A binder for this site on a DUF4272 domain-containing protein from Caulobacter faces a mixed chemical problem. The surface combines aromatic side chains, exposed backbone and acidic groups, so whatever covers its greasy parts must also sit comfortably beside polar ones.

Target sequence: MNLEDDFPPDEIRLPEEVARSALALFATTGVAFGADRDEVIDWLRENGLWAELSPMELAFLENPSPPEKVIVDRGWDSESLMVLAWALGHVSQLPAADEQCELGQLGDAFPPFADISAHAFIADARLRPDTELQQLQEECFHLHAEGRNARLQNRAPRKAVNIEIIQERHRAINWVNGYDSAPWDEVTSDT

Starting binder, a 64-residue minibinder: SEIEEAKKEIKEIAKDYWDEDDTPDELASKLAEELSGEDKMRLSFKIARLRKLAKEEEEREKKK

In silico complex, binder last:
Amino acid sequence: MNLEDDFPPDEIRLPEEVARSALALFATTGVAFGADRDEVIDWLRENGLWAELSPMELAFLENPSPPEKVIVDRGWDSESLMVLAWALGHVSQLPAADEQCELGQLGDAFPPFADISAHAFIADARLRPDTELQQLQEECFHLHAEGRNARLQNRAPRKAVNIEIIQERHRAINWVNGYDSAPWDEVTSDT
Amino acid sequence: SEIEEAKKEIKEIAKDYWDEDDTPDELASKLAEELSGEDKMRLSFKIARLRKLAKEEEEREKKK
């Protein structure tokens, strides 16, 4: 008998749950890059997404004058957003782990820039096959570990990776795959 | 009108890409090709507002 196997496996998030989180993240990232905070808040409320904000996302949007460090941190959410968009099938290929994402890739698929309602975006949501989601998680784990080890050892990484990029992508795919069933603000990217 | 105010806000940001004859979808398509992802994020919610206002105007005209 193997008692350590009694823990339930992580459960991949439902597609609509990922879509709701992606829209909330799109909105908060938008403000970090200069979208009008009041317009974004109005949009979230009009579309029933205000309650979807994580505590950190809510705190960011409610502060009219956030510190620069907070704005920068929310700007890194663009890497997490790209993973959610990829998982939903709206981005065909993530950039290399040492190349920052291009937010322009999202505009054709994401409301409100795209002419699709938030409701339809959520209702139509589908995820990539479980094997692809789990494969990305494993890849992110190994790239993140290499990036962290290289930094600790004050050397160049053996693989093309930027730790600031990969840590955000790793956290996002962990959340998609239900790691520890952690909510968005609490999901970790252990290596 | 609210439509005119929304267009003015977008025009101030979009500048040379603005065309009075563009529908919101035509404007969005043009901006997708010309603007950085950051500028798209900045305008995204203004374009959404313009689409909403235009749709509301169409619905008012259809109910006559």

The structures and effects on binding described here all come from computation, and none has been measured. Each step changes the binder and is compared with the parent, the best design up to that point. At the start, the binder's third helix makes most of the contacts, with help from the second.

## Step 1: Arg42 and Phe45

Glutamine in place of Arg42, together with leucine in place of Phe45, ranks far worse. In the parent, Arg42 rests on the target's Gly34, while Phe45 nestles among its Phe26, Ala27, Ala35, Val40, Trp43 and Pro112. The variant has no reliable bound arrangement. Shrinking such a well-surrounded ring is the likelier cause, but this step cannot separate the changes.

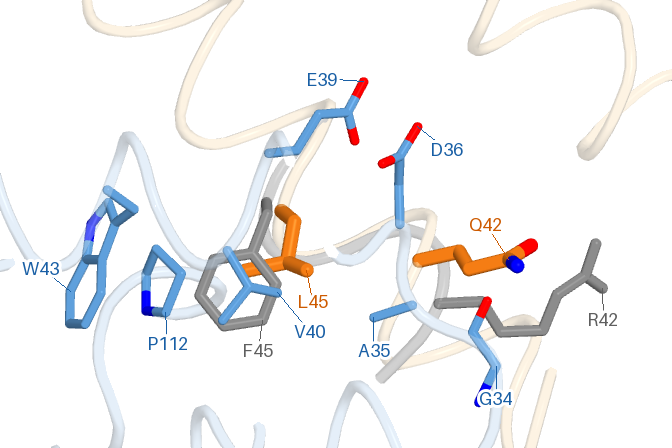
Leu45 and Gln42 overlaid on the parent's pose near target Gly34, Val40 and Trp43, with old side chains gray, new ones orange and target residues blue. These views use one predicted model apiece and draw its polar contacts as dashes; the text goes by what most predictions agree on, which may be fewer bonds.

## Step 2: Phe45

Lysine in place of Phe45 is predicted to weaken binding greatly. Again the binder cannot be placed with confidence. A flexible, charged chain is probably a poor substitute for a ring in a hydrophobic pocket, even with acidic residues nearby.

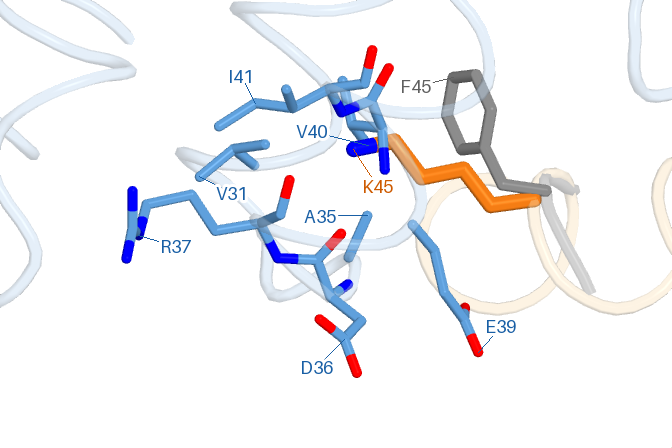
Lysine replacing Phe45, overlaid on the parent's pose near target Ala35, Glu39 and Val40.

## Step 3: Ala28 and Gly37

Phenylalanine in place of Ala28 and aspartate in place of Gly37 are together computed to be favorable. In the second helix, Phe28 meets the target's Phe113 as alanine did, but with a larger surface. In the third, Gly37 only grazed the target, whereas Asp37 lies against its Phe33 and Leu103 and hydrogen-bonds to the Leu103 backbone. Either change could explain the gain, which comes despite the binder's Arg51 losing some backbone hydrogen bonds. Both are carried into the new parent.

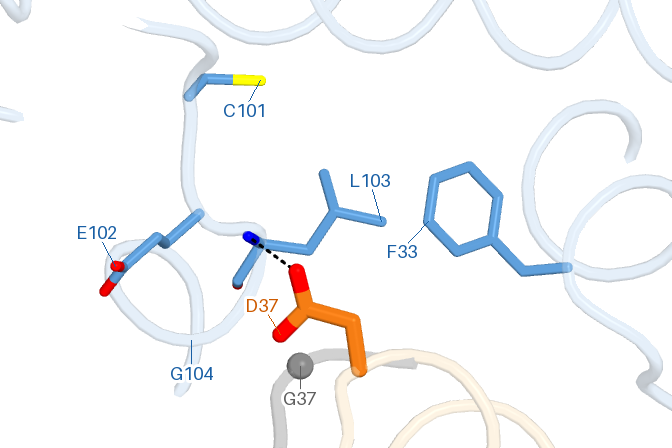
Aspartate replacing Gly37, beside target Phe33, Leu103 and Gly104.

## Step 4: Phe45

On its own, leucine in place of Phe45 ranks far worse. The ring's contacts with the target's Phe26, Trp43 and their neighbors give way to an uncertain pose. Being hydrophobic is evidently not enough here; the pocket seems to need the size or flat shape of a ring.

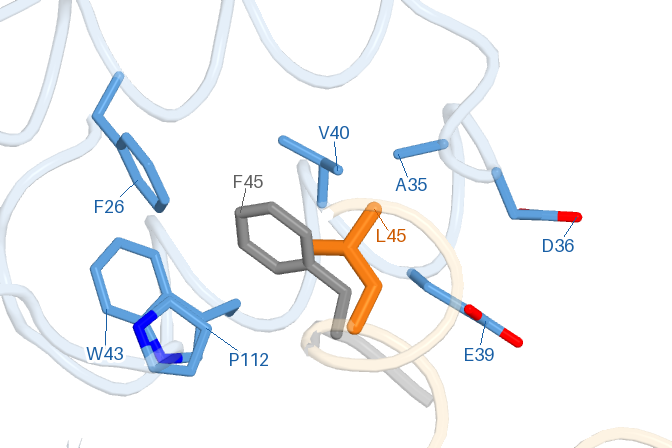
Leucine replacing Phe45, overlaid on the parent's pose near target Phe26, Val40 and Trp43.

## Step 5: Pro24

With histidine in place of Pro24, predicted binding is about the same. This second-helix proline touches the target's Phe113, while histidine finds no lasting partner, so that contact appears dispensable. The parent is kept.

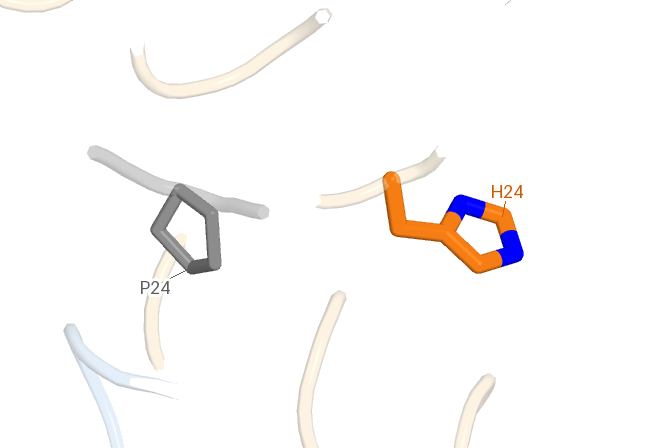
Histidine replacing Pro24, with the old binder overlaid on the new pose and no target residue close enough to draw.

## Step 6: Lys52

Tyrosine in place of Lys52 is predicted to be harmful. Lysine, toward the end of the third helix, forms a salt bridge with the target's Glu46. Tyrosine only brushes that glutamate, and the missing charge pair plausibly accounts for the loss.

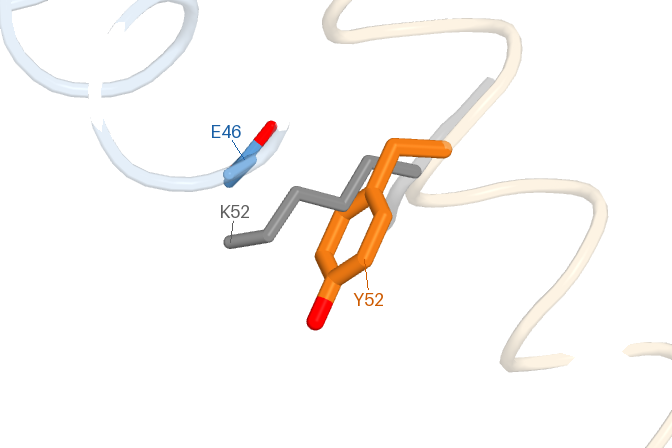
Tyrosine replacing Lys52, beside target Glu46.

## Step 7: Met41 and Lys46

Predicted binding is much weaker with glutamine in place of Met41 and arginine in place of Lys46. Methionine lies across the target's Phe26, Gly30, Phe33, Leu103 and Phe113. Glutamine hydrogen-bonds to the target's Thr29 and Phe26 backbone but gives up Phe33, Leu103 and Phe113. Arg46 keeps lysine's salt bridge to target Glu39 and adds one to Asp36.

The pose also shifts, costing the binder's Phe28 its contact and Asp37 its hydrogen bond. The new polar bonds apparently fail to repay the lost packing, though neither change is tested alone.

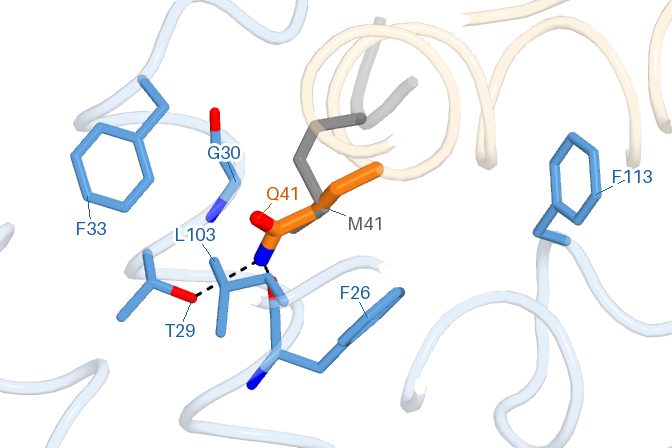
Glutamine replacing Met41, among target Phe26, Thr29, Phe33 and Leu103.

## Step 8: Asp37

Tyrosine in place of Asp37 ranks worse. The ring still touches the target's Phe33 and Leu103, but the hydrogen bond to the Leu103 backbone disappears. That suggests the bond is worth more here than extra bulk.

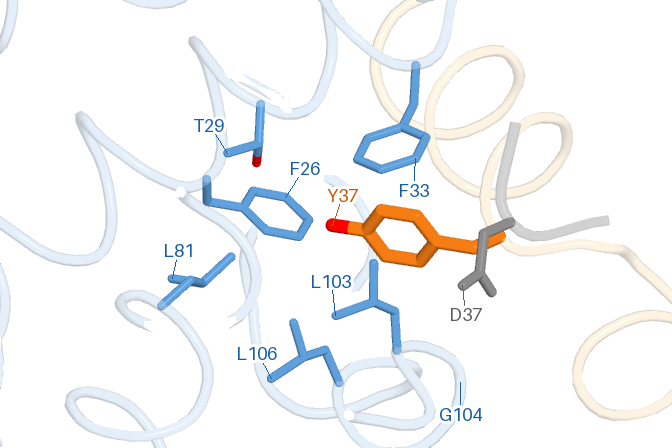
Tyrosine replacing Asp37, near target Phe33 and Leu103.

## Step 9: Glu9 and Asp25

Threonine in place of Glu9, paired with glutamate in place of Asp25, is computed to be strongly unfavorable. Thr9, in the first helix, removes a negative charge near the target's Glu39 and makes no stable contact. In the second helix, Asp25 touches target Asp108 and shares a backbone hydrogen bond with Phe113; Glu25 bonds to the backbone of target Asp115 instead. These contacts do not readily explain so large a drop.

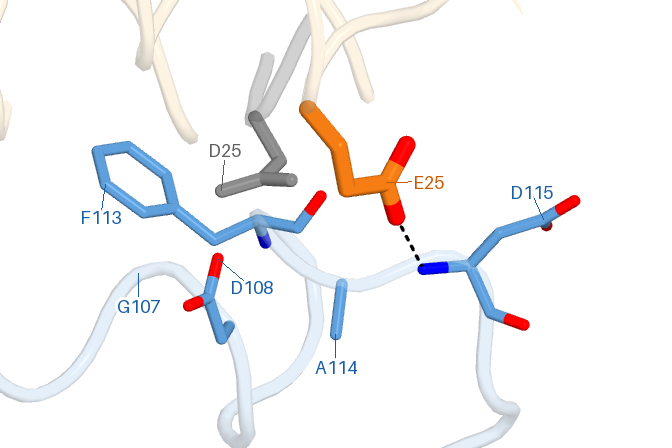
Glutamate replacing Asp25, near target Asp108, Phe113 and Asp115.

## Step 10: Glu38 and Arg51

Tyrosine in place of Glu38 and histidine in place of Arg51 are jointly predicted to weaken binding. Tyr38 keeps glutamate's contact with the target's Phe33 and also reaches Gly34. The shorter, mostly neutral His51 loses arginine's salt bridge to target Asp115. That loss is a plausible cause, but the tyrosine may share the blame.

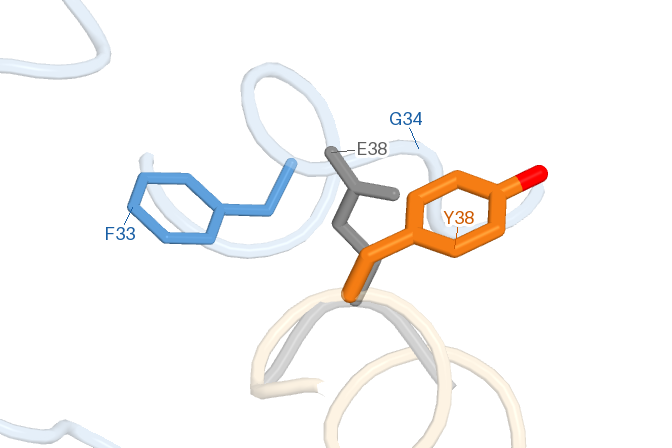
Tyrosine replacing Glu38, beside target Phe33 and Gly34.

## Step 11: Glu38

Leucine in place of Glu38 ranks far worse. Both side chains rest on the target's Phe33, so the local contacts offer little explanation. Farther along the helix, the binder's Arg51 loses its salt bridge to target Asp115, hinting at an indirect effect. An aromatic neighbor does not guarantee that a greasier residue will help.

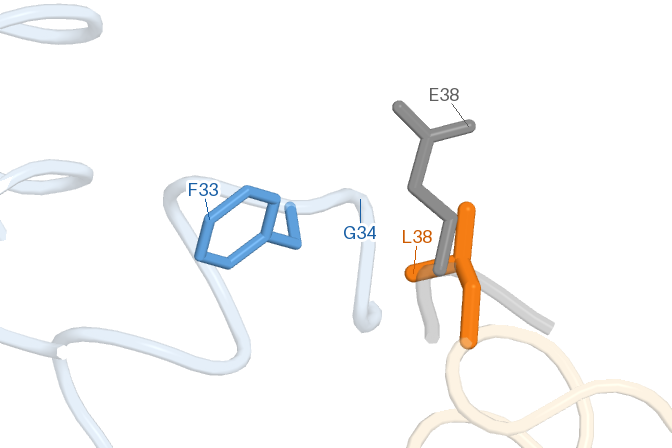
Leucine replacing Glu38, beside target Phe33 and Gly34.

## Step 12: Phe45

Tryptophan in place of Phe45 is computed to be unfavorable. The larger ring keeps all of phenylalanine's partners and extends to the target's Gly30, Ala35 and Glu39, while the binder's Met41 loses touch with target Phe113. An aromatic residue thus preserves a bound pose, but this one may be too large for a comfortable fit.

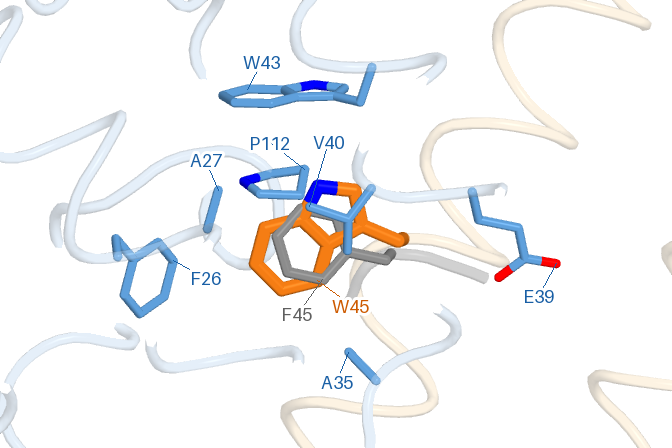
Tryptophan replacing Phe45, among target Phe26, Val40, Trp43 and Pro112.

## Step 13: Lys40 and Arg42

Methionine in place of Lys40, with serine in place of Arg42, is predicted to be harmless, though no improvement. Position 40 trades the target's Phe113 for Leu103, and Ser42 hydrogen-bonds to the backbone of target Gly34, where arginine simply rested. The trades may each be neutral or may cancel, and neither is kept.

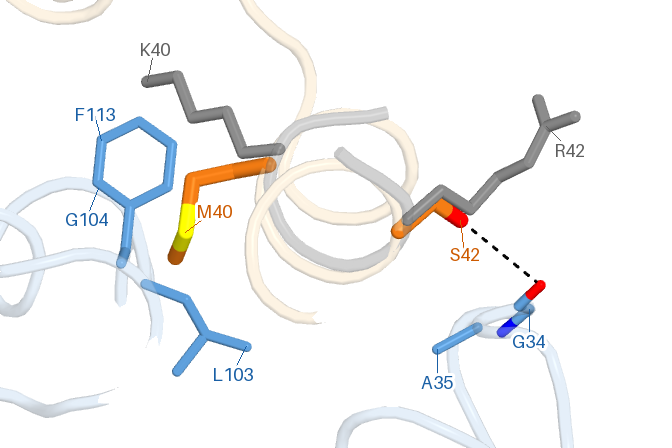
Methionine replacing Lys40 and serine replacing Arg42, near target Gly34, Leu103 and Phe113.

## Step 14: Ser44

Leucine in place of Ser44 leaves predicted binding essentially unchanged. Like serine, it touches the target's Pro112 and Phe113, and it also reaches Phe26. The binder's Arg51 regains backbone hydrogen bonds, but Phe45 loses contact with target Ala27. There seems to be room here without any reward for filling it, and serine stays.

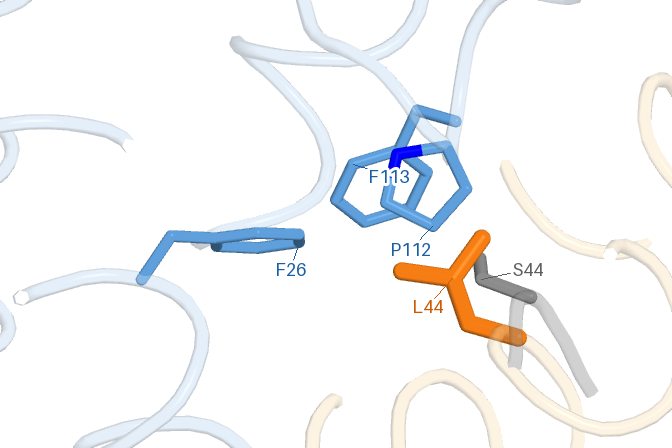
Leucine replacing Ser44, among target Phe26, Pro112 and Phe113.

## Step 15: Glu38 and Phe45

The combination of valine in place of Glu38 and asparagine in place of Phe45 ranks far worse. The parent's contacts with the target's Phe33 and hydrophobic pocket are replaced by no dependable pose at all. Small, polar asparagine is a poor match for that pocket, although single changes at either position have already proved costly.

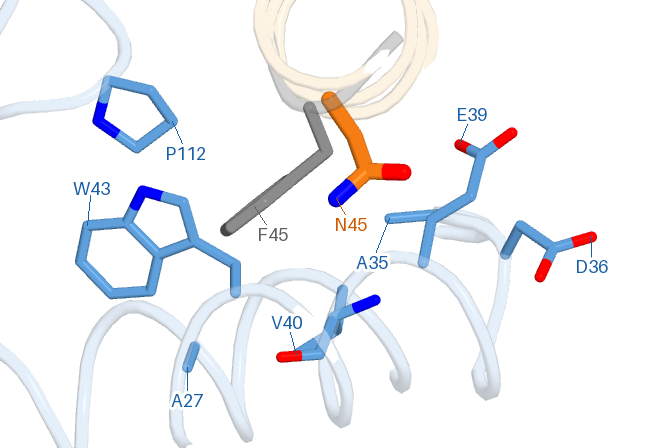
Asparagine replacing Phe45, overlaid on the parent's pose near target Val40, Trp43 and Pro112.

## Step 16: Lys40

Phenylalanine in place of Lys40 is predicted to strengthen binding greatly. Lysine touches only the target's Phe113, whereas the ring also meets Phe26, Leu103, Gly104 and Gly107. The binder's Ala32 comes against target Gly104 and Phe113 as well. Glycines leave a helix surface open, and a flat ring can probably cover that surface while bridging the neighboring hydrophobic groups, a reach methionine did not show. This variant becomes the parent.

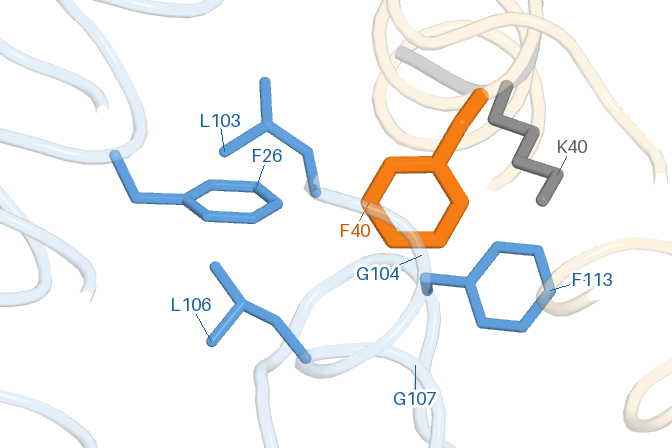
Phenylalanine replacing Lys40, among target Phe26, Leu103, Gly104, Gly107 and Phe113.

## Step 17: Pro24

Glycine in place of Pro24 ranks worse. Neither residue has a persistent target contact in this parent, so direct interactions do not explain the result. Because histidine was tolerated earlier, the trouble may be glycine's flexibility near the start of the second helix.

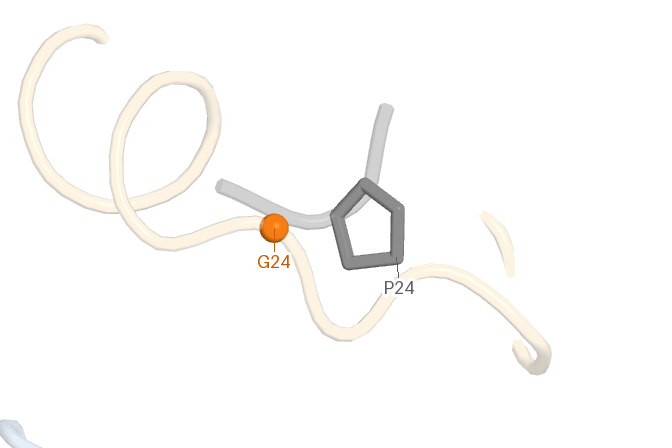
Glycine replacing Pro24, with no target residue close enough to draw.

## Step 18: Pro24 and Lys30

Predicted binding is weaker with glycine in place of Pro24 and leucine in place of Lys30. Both second-helix positions stay clear of the target before and after, while the binder's Leu43 loses contact with target Phe113. Glycine alone was already unfavorable, and leucine does not rescue it.

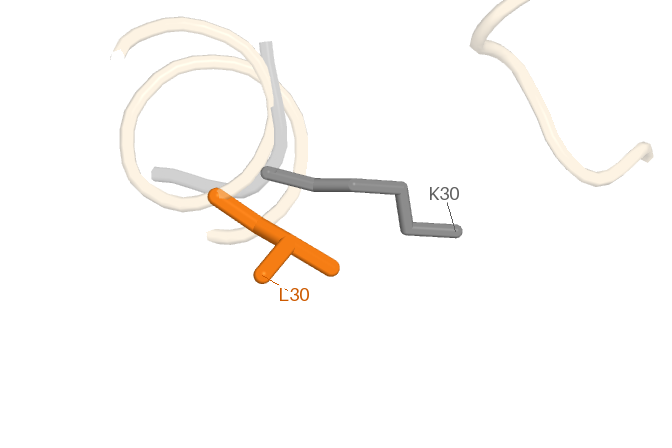
Leucine replacing Lys30, with no target residue close enough to draw.

## What this target wants

The best design comes from step 16 and carries Phe28, Asp37 and Phe40. It ranks far better than the starting binder, and its interface is predicted with confidence.

Final sequence: SEIEEAKKEIKEIAKDYWDEDDTPDELFSKLAEELSDEDFMRLSFKIARLRKLAKEEEEREKKK

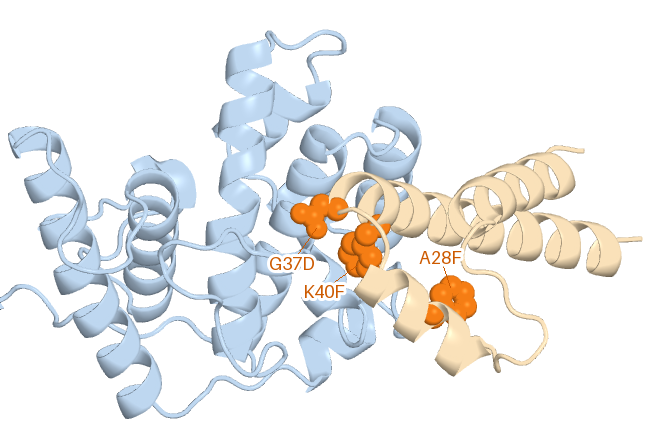
The final complex, with the target pale blue, the binder pale orange and side chains that differ from the start as orange spheres.

The predictions favor a third helix anchored by two phenylalanines: Phe45 in the pocket lined by the target's Phe26, Val40, Trp43 and Pro112, and Phe40 between its Leu103 and Phe113. Hydrophobic Met41 and Phe28 extend that packing, although their individual contributions are not isolated.

Around this core, they favor aspartate at binder position 37 to hydrogen-bond with the target's Leu103 backbone, and positive side chains facing the target's acids: Lys46 near Glu39, Arg51 near Asp115 and Lys52 near Glu46. Glu38 is best kept, for reasons the contacts leave unclear, while position 44 accepts serine or leucine.

The predictions argue against smaller, charged or oversized residues at position 45, glycine at 24, leucine at 38, and tyrosine at 37 or 52. Added hydrophobic bulk seems to pay where it fits an open nonpolar surface, and to cost where it displaces a hydrogen bond or salt bridge.